# Varying a minibinder against a halobacterial lipoyl-binding domain

The target, from a lipoyl-binding domain-containing protein of Halobacteria: MSDEIVAVESETVWPADSDDVEEAIVSSWFVREGTAVTEGDPIAEIQIEKVSLDVPAPATGEIHELLVDEQGEFERGDTLARISTDQ

The starting design, a 94-residue minibinder: SNSLPDREDLREIAERLERLREAAGRGEYYDEEFEELFRRQLEVFRRYGEGEMIERAYRHFARKIEEARGDPEALLEVYRTKMRLFRNNAILLQ

Here is the predicted structure of the unmutated complex.
Amino acid sequence: MSDEIVAVESETVWPADSDDVEEAIVSSWFVREGTAVTEGDPIAEIQIEKVSLDVPAPATGEIHELLVDEQGEFERGDTLARISTDQ
Amino acid sequence: SNSLPDREDLREIAERLERLREAAGRGEYYDEEFEELFRRQLEVFRRYGEGEMIERAYRHFARKIEEARGDPEALLEVYRTKMRLFRNNAILLQ
């Protein structure tokens, strides 16, 4: 069985009251590639205008890839990271 | 050329944190001694160039702890998460 990849999707964490905002930044990563995570662990903090939010891990596994640098901009709907899970 | 001694320090701190958690039970057991041990972990991370990431995580959890005050189940979960994240990041210094 190969590992399954689960995407950390920015859409799933986008606040309902920020519908008119389409861009954000990753203000901090709390993990790096290779870090083990448990579902629900905060892996990043993002900033959407003046609101800061944590991004929870959507699955238990290991961080496979971080797709946005710290202080990097991304758009609503972008994938922020990928997690390798055991199947 | 081997960074294992600092990794061993992180493991010793993690083990001490776990013993304190087990001994303390619930509530106010997440106190100054826990925070002192987390600060020692941060100093080790700083020596290996990971200080900025871990310091931001430390500040993040400080906020979550304050938000969870007065709710023993929430506070316990915040500390469990903090310990797990710091331990998992420390393993990568191997």

The binder lays helices 3 and 4 across strands and loops of the target. There, Phe30, Val31 and Pro42 offer nonpolar surface, accompanied by basic Arg32 and acidic Asp41, Glu45, Asp54 and Glu70. All structures and shifts in binding described here are computed, not measured. Each mutant is built on and compared with the incumbent, the best design so far.

## Helix 4 at target Ala36

Asn88Lys replaces a binder asparagine that rests against target Ala36 and hydrogen-bonds to its backbone. Per the model, the change probably lowers affinity sharply. No reliable bound structure emerges, but a long, charged lysine is plausibly a poor substitute for a short amide that meets the backbone.

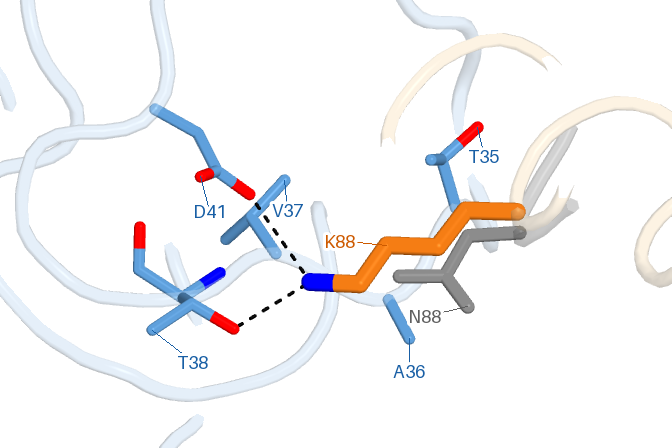
Asn88Lys near target Thr35, Ala36 and Asp41, with the old side chain gray, the new one orange and target residues blue. The close-ups each come from a single predicted structure, whose polar contacts are dashed; a bond that most other predictions lack is treated as absent in the text.

## Helix 3 around target Phe30 and Glu70

His60Tyr+Phe61Lys alters neighbors that touch target Phe30 and Pro42, respectively. With both present, the binder's hold is predicted to loosen greatly. The model cannot place this mutant with confidence. Burying a lysine against proline may be costly, though the pair alone cannot assign blame.

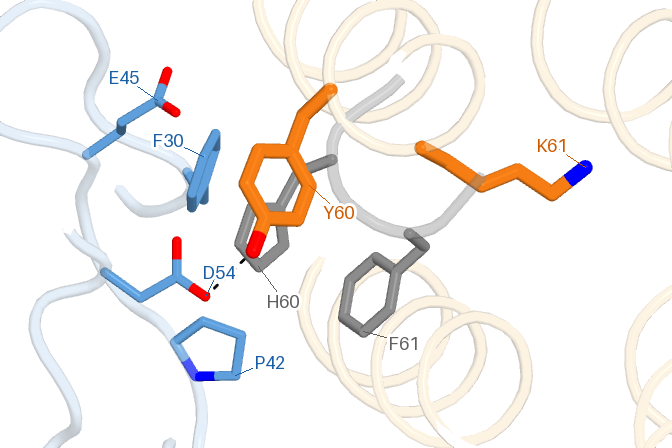
His60Tyr+Phe61Lys near target Phe30 and Pro42.

His60Ile puts a branched aliphatic group where the histidine ring meets target Phe30. Against the incumbent, predicted binding is weaker. Isoleucine still touches Phe30, and binder Met53 and Arg56 gain packing on target Arg32 and Glu70, but binder Ala57 loses Phe30. A flat ring may suit this space better.

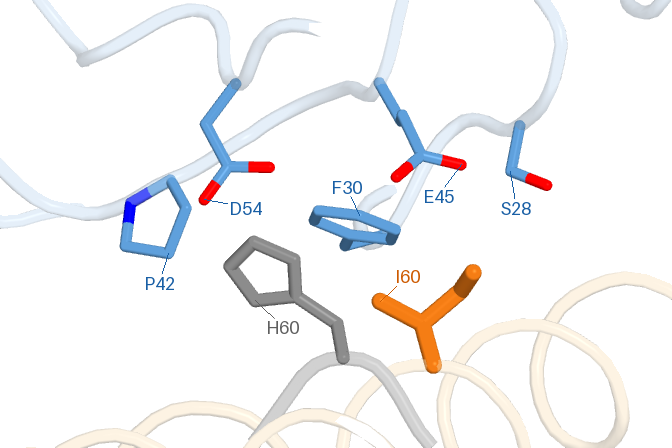
His60Ile near target Phe30, Pro42 and Asp54.

Arg56Phe+Arg84Lys changes both helices. Binder Arg56 lies against target Ser28 and forms a salt bridge with Glu70, while Arg84 packs against and hydrogen-bonds to target Thr38 and pairs with Asp41. The combination is expected to weaken the complex severely. No trustworthy pose results. Phenylalanine cannot keep a salt bridge, but either change could be responsible.

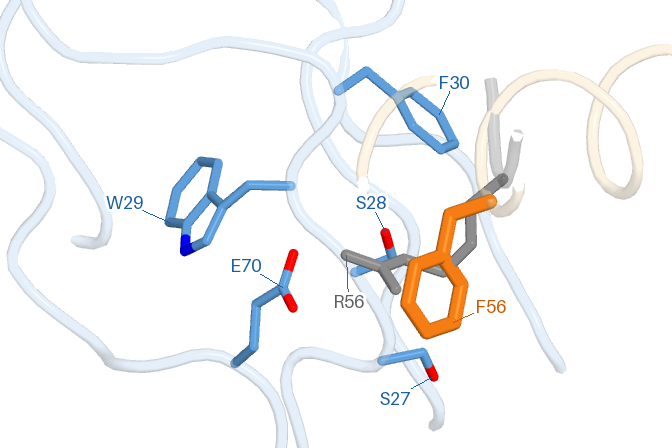
Arg56Phe near target Ser28, Phe30 and Glu70.

His60Arg trades the ring on target Phe30 for a long, positive side chain. According to the model, affinity probably falls steeply. The binding geometry is uncertain, and the nearby acids apparently do not compensate for losing the ring.

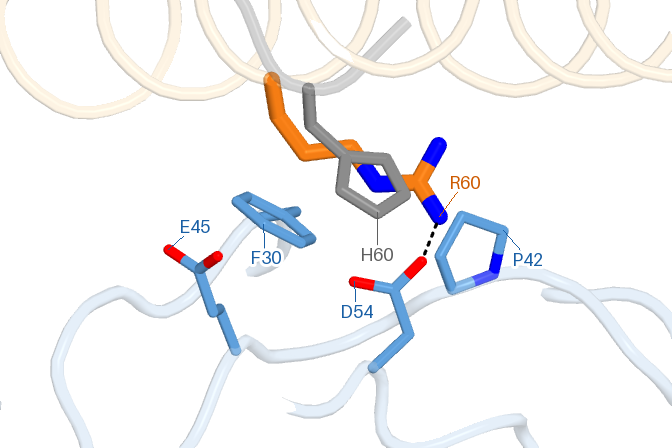
His60Arg near target Phe30, Glu45 and Asp54.

Arg56Val+Arg84Tyr replaces the binder's salt-bridge partners for target Glu70 and Asp41. With these changes, the modelled hold loosens greatly. No dependable complex is found. Leaving both acids unpaired is a plausible cause, although the two effects cannot be separated.

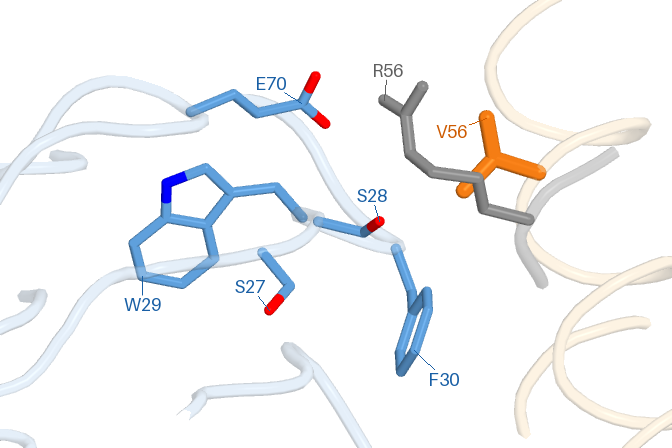
Arg56Val near target Ser28 and Glu70.

His60Tyr, now alone, sets a larger ring where histidine touches target Phe30. Compared with the incumbent, it is predicted to bind more strongly, and it is carried forward. Tyrosine keeps Phe30, reaches target Pro42 and Asp54, and hydrogen-bonds to the latter. Binder Arg56 also gains packing on target Glu70.

The ring probably covers the nonpolar patch while delivering its hydroxyl to the acid, a combination that isoleucine and arginine cannot offer. This also points to Phe61Lys as the harmful half of the earlier pair.

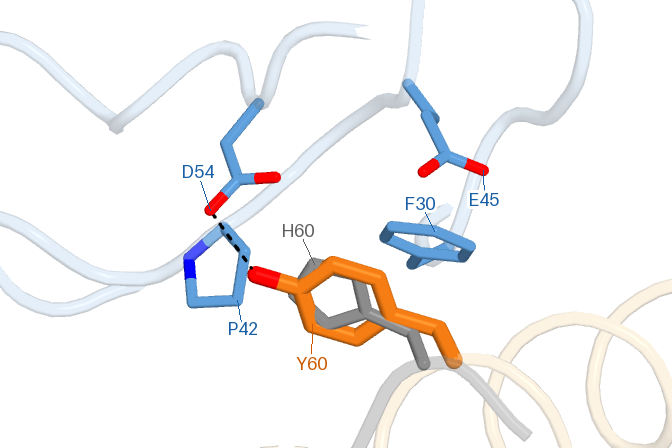
His60Tyr near target Phe30, Pro42 and Asp54.

Arg56Lys shortens the positive side chain that meets target Ser28 and Glu70. It is expected to leave the complex about as stable, and is not adopted. Lysine preserves both the packing and the salt bridge, which likely explains the tie, although binder Leu92 loses its packing on target Arg32.

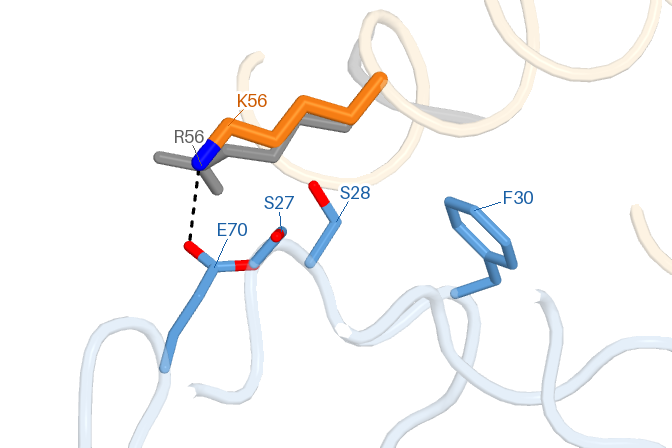
Arg56Lys near target Ser28 and Glu70.

## Both helices, from target Ser28 to Pro42

Ala57Pro+Asn88Leu changes the alanine against target Phe30 and the asparagine bonded to target Ala36. Per the model, the pair probably lowers affinity a great deal. The binder shifts: Pro57 retains Phe30, but Leu88 only grazes Ala36 and Asp41. Binder Tyr60 gains contacts while Met53 and Arg56 lose packing. Proline may distort helix 3, and leucine cannot make the amide's hydrogen bond, so both are suspects.

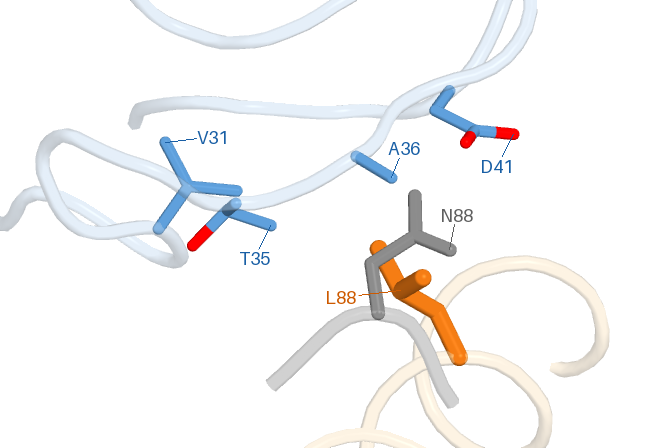
Asn88Leu near target Ala36 and Asp41, with the old binder laid onto the new pose.

Leu85Met changes a binder leucine that only brushes target Phe30, Val31 and Pro42. With methionine present, the hold is predicted to tighten, and the change joins His60Tyr in the incumbent. Met85 settles against target Asp41 and Pro42. Its longer, unbranched chain probably reaches surface that leucine leaves loosely covered.

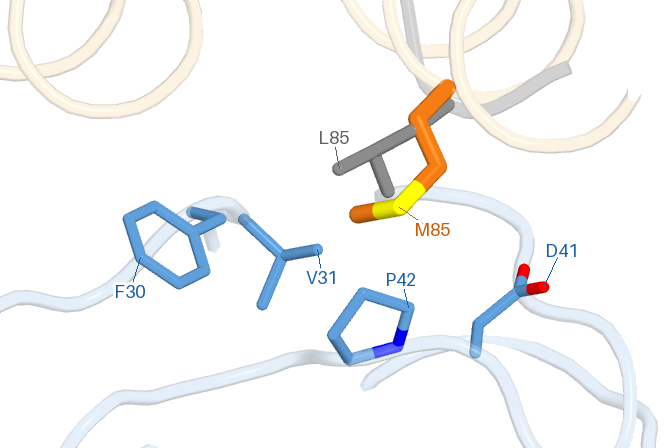
Leu85Met near target Phe30, Val31, Asp41 and Pro42.

Met53Ile+Arg56Asn replaces a methionine currently touching target Phe30 and Arg32, along with the arginine at target Ser28 and Glu70. Against the incumbent, computed binding is roughly equivalent, so neither is kept. Ile53 covers Phe30, Val31 and Arg32. Asn56 touches Ser28 and Phe30 and hydrogen-bonds to Glu70 and the target's Trp29 backbone. These contacts may offset the lost salt bridge and the approach of binder Glu52 to like-charged Glu70.

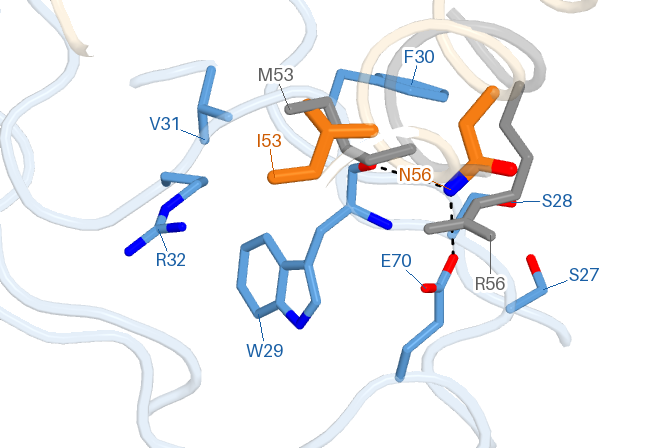
Met53Ile+Arg56Asn near target Trp29, Phe30, Arg32 and Glu70.

## Helix 4 along target Thr35 to Asp41

Arg84Lys keeps the positive charge on the residue that engages target Thr38 and Asp41. It is expected to weaken the complex severely. Lysine retains the hydrogen bond and salt bridge but no longer packs against Thr38, a difference that hardly explains so large a drop. Arginine's reach and broad guanidinium group may give better bonding geometry. This change could by itself account for the Arg56Phe+Arg84Lys result.

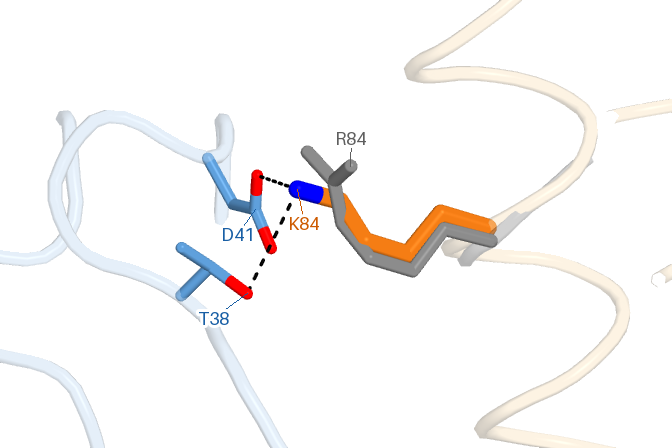
Arg84Lys near target Thr38 and Asp41.

Asn88Val swaps the amide bonded to the target's Ala36 backbone for a small nonpolar group. The model suggests that affinity drops. Valine touches target Thr35 instead, and binder Arg84 loses its packing on target Thr38. Together with the lysine and leucine mutants, this suggests that a precisely placed backbone hydrogen bond matters here.

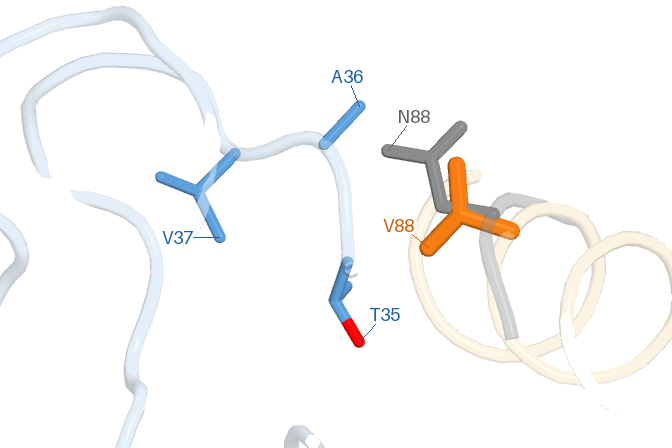
Asn88Val near target Thr35, Ala36 and Val37.

## Around target Ser27, Arg32 and Glu70

Arg56Lys+Leu92Ala shortens both the partner of target Ser28 and Glu70 and a leucine lying on target Arg32, Gly34 and Thr35. Provided both are present, the predicted hold tightens, and this mutant becomes the incumbent.

Lys56 keeps the old contacts and adds a hydrogen bond to the target's Ser27 backbone. Ala92 keeps leucine's packing partners, and its backbone bonds to Arg32, as Leu92's did in the starting design. Meanwhile binder Glu52 nears Glu70, and Arg84 loses packing on target Thr38. Since Arg56Lys was neutral earlier, alanine is the likelier contributor, perhaps by letting the helix end sit closer.

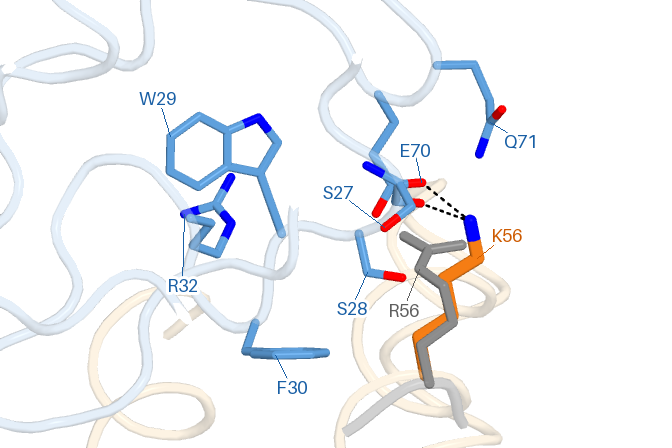
Arg56Lys near target Ser27, Ser28 and Glu70.

Met53Phe+Lys82Met changes the methionine on target Phe30, Val31 and Arg32, plus a binder lysine with no lasting target contact. Relative to the incumbent, modelled binding is far weaker. Phe53 misses Arg32, and Met82 makes no steady contact either. Binder Lys56 loses its bond to target Ser27 and Ala57 leaves Phe30, although Glu52 moves away from target Glu70. Either change might disturb how the helices sit.

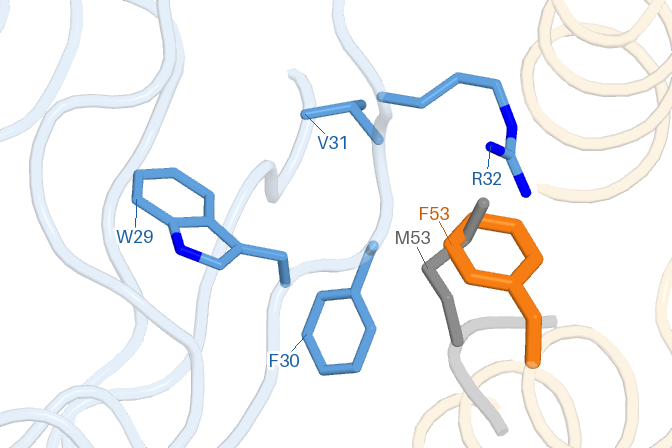
Met53Phe near target Phe30, Val31 and Arg32.

Lys56Arg restores arginine where lysine meets target Ser27, Ser28 and Glu70. It is expected to leave binding essentially unchanged, so lysine stays. The Ser27 bond disappears while the packing and salt bridge persist. That bond therefore seems to add little, which supports Leu92Ala as the source of the earlier gain.

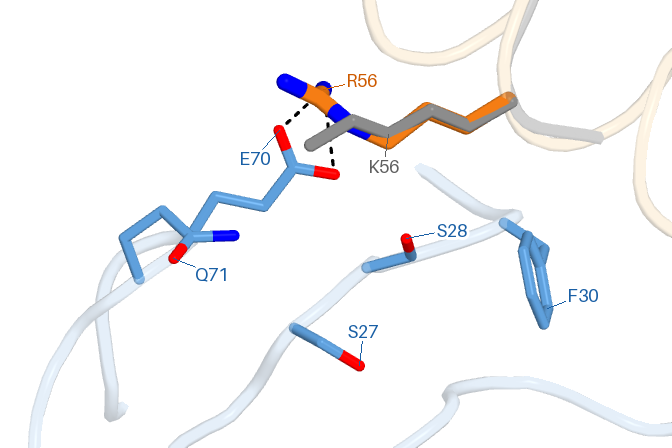
Lys56Arg near target Ser27, Ser28 and Glu70.

Met53Phe+Lys56Arg combines that reversal with a ring in place of the methionine on target Phe30, Val31 and Arg32. Per the model, affinity probably stays about level, and the incumbent stands. Phe53 now retains all of methionine's partners, and Arg56 pairs with target Glu70. Phenylalanine can evidently fit, so its earlier setback may reflect Lys82Met or a poor match with Lys56. The contacts do not settle which.

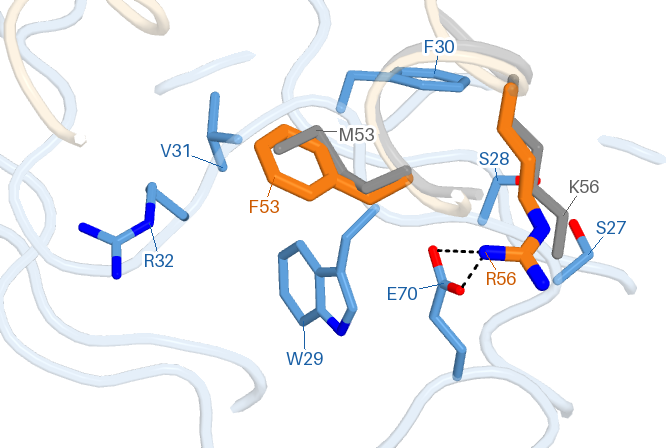
Met53Phe+Lys56Arg near target Phe30, Val31, Arg32 and Glu70.

## The whole interface

The best design is His60Tyr+Leu85Met+Arg56Lys+Leu92Ala. It has a confidently modelled interface and is predicted to bind far better than the start.

Its sequence: SNSLPDREDLREIAERLERLREAAGRGEYYDEEFEELFRRQLEVFRRYGEGEMIEKAYRYFARKIEEARGDPEALLEVYRTKMRMFRNNAIALQ

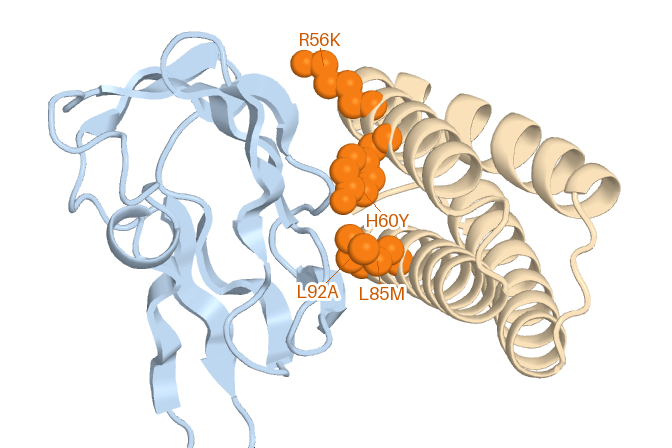
The final complex, with the target pale blue, the binder pale orange and side chains that differ from the start as orange spheres.

On helix 3, the predictions favor tyrosine at position 60, spanning target Phe30, Pro42 and Asp54, with Phe61 and a small Ala57 alongside. Position 53 accepts methionine and, in some combinations, isoleucine or phenylalanine. Position 56 accepts side chains that can bond to target Glu70: arginine, lysine or, together with Ile53, asparagine. Binder Glu50, Arg63 and Lys64 pair with target Arg32, Glu45 and Asp54, though their importance is untested.

On helix 4, the predictions favor arginine at 84 for target Thr38 and Asp41, methionine at 85 for Asp41 and Pro42, asparagine at 88 for the Ala36 backbone, and a small alanine at 92. Binder Asn89, never varied, adds hydrogen bonds to target Thr35 and the Phe30 backbone.

The predictions disfavor isoleucine or arginine at binder position 60, lysine at 61 or 84, and loss of the amide at 88. Proline at 57 and methionine at 82 also warrant caution, though each appears only in a double mutant.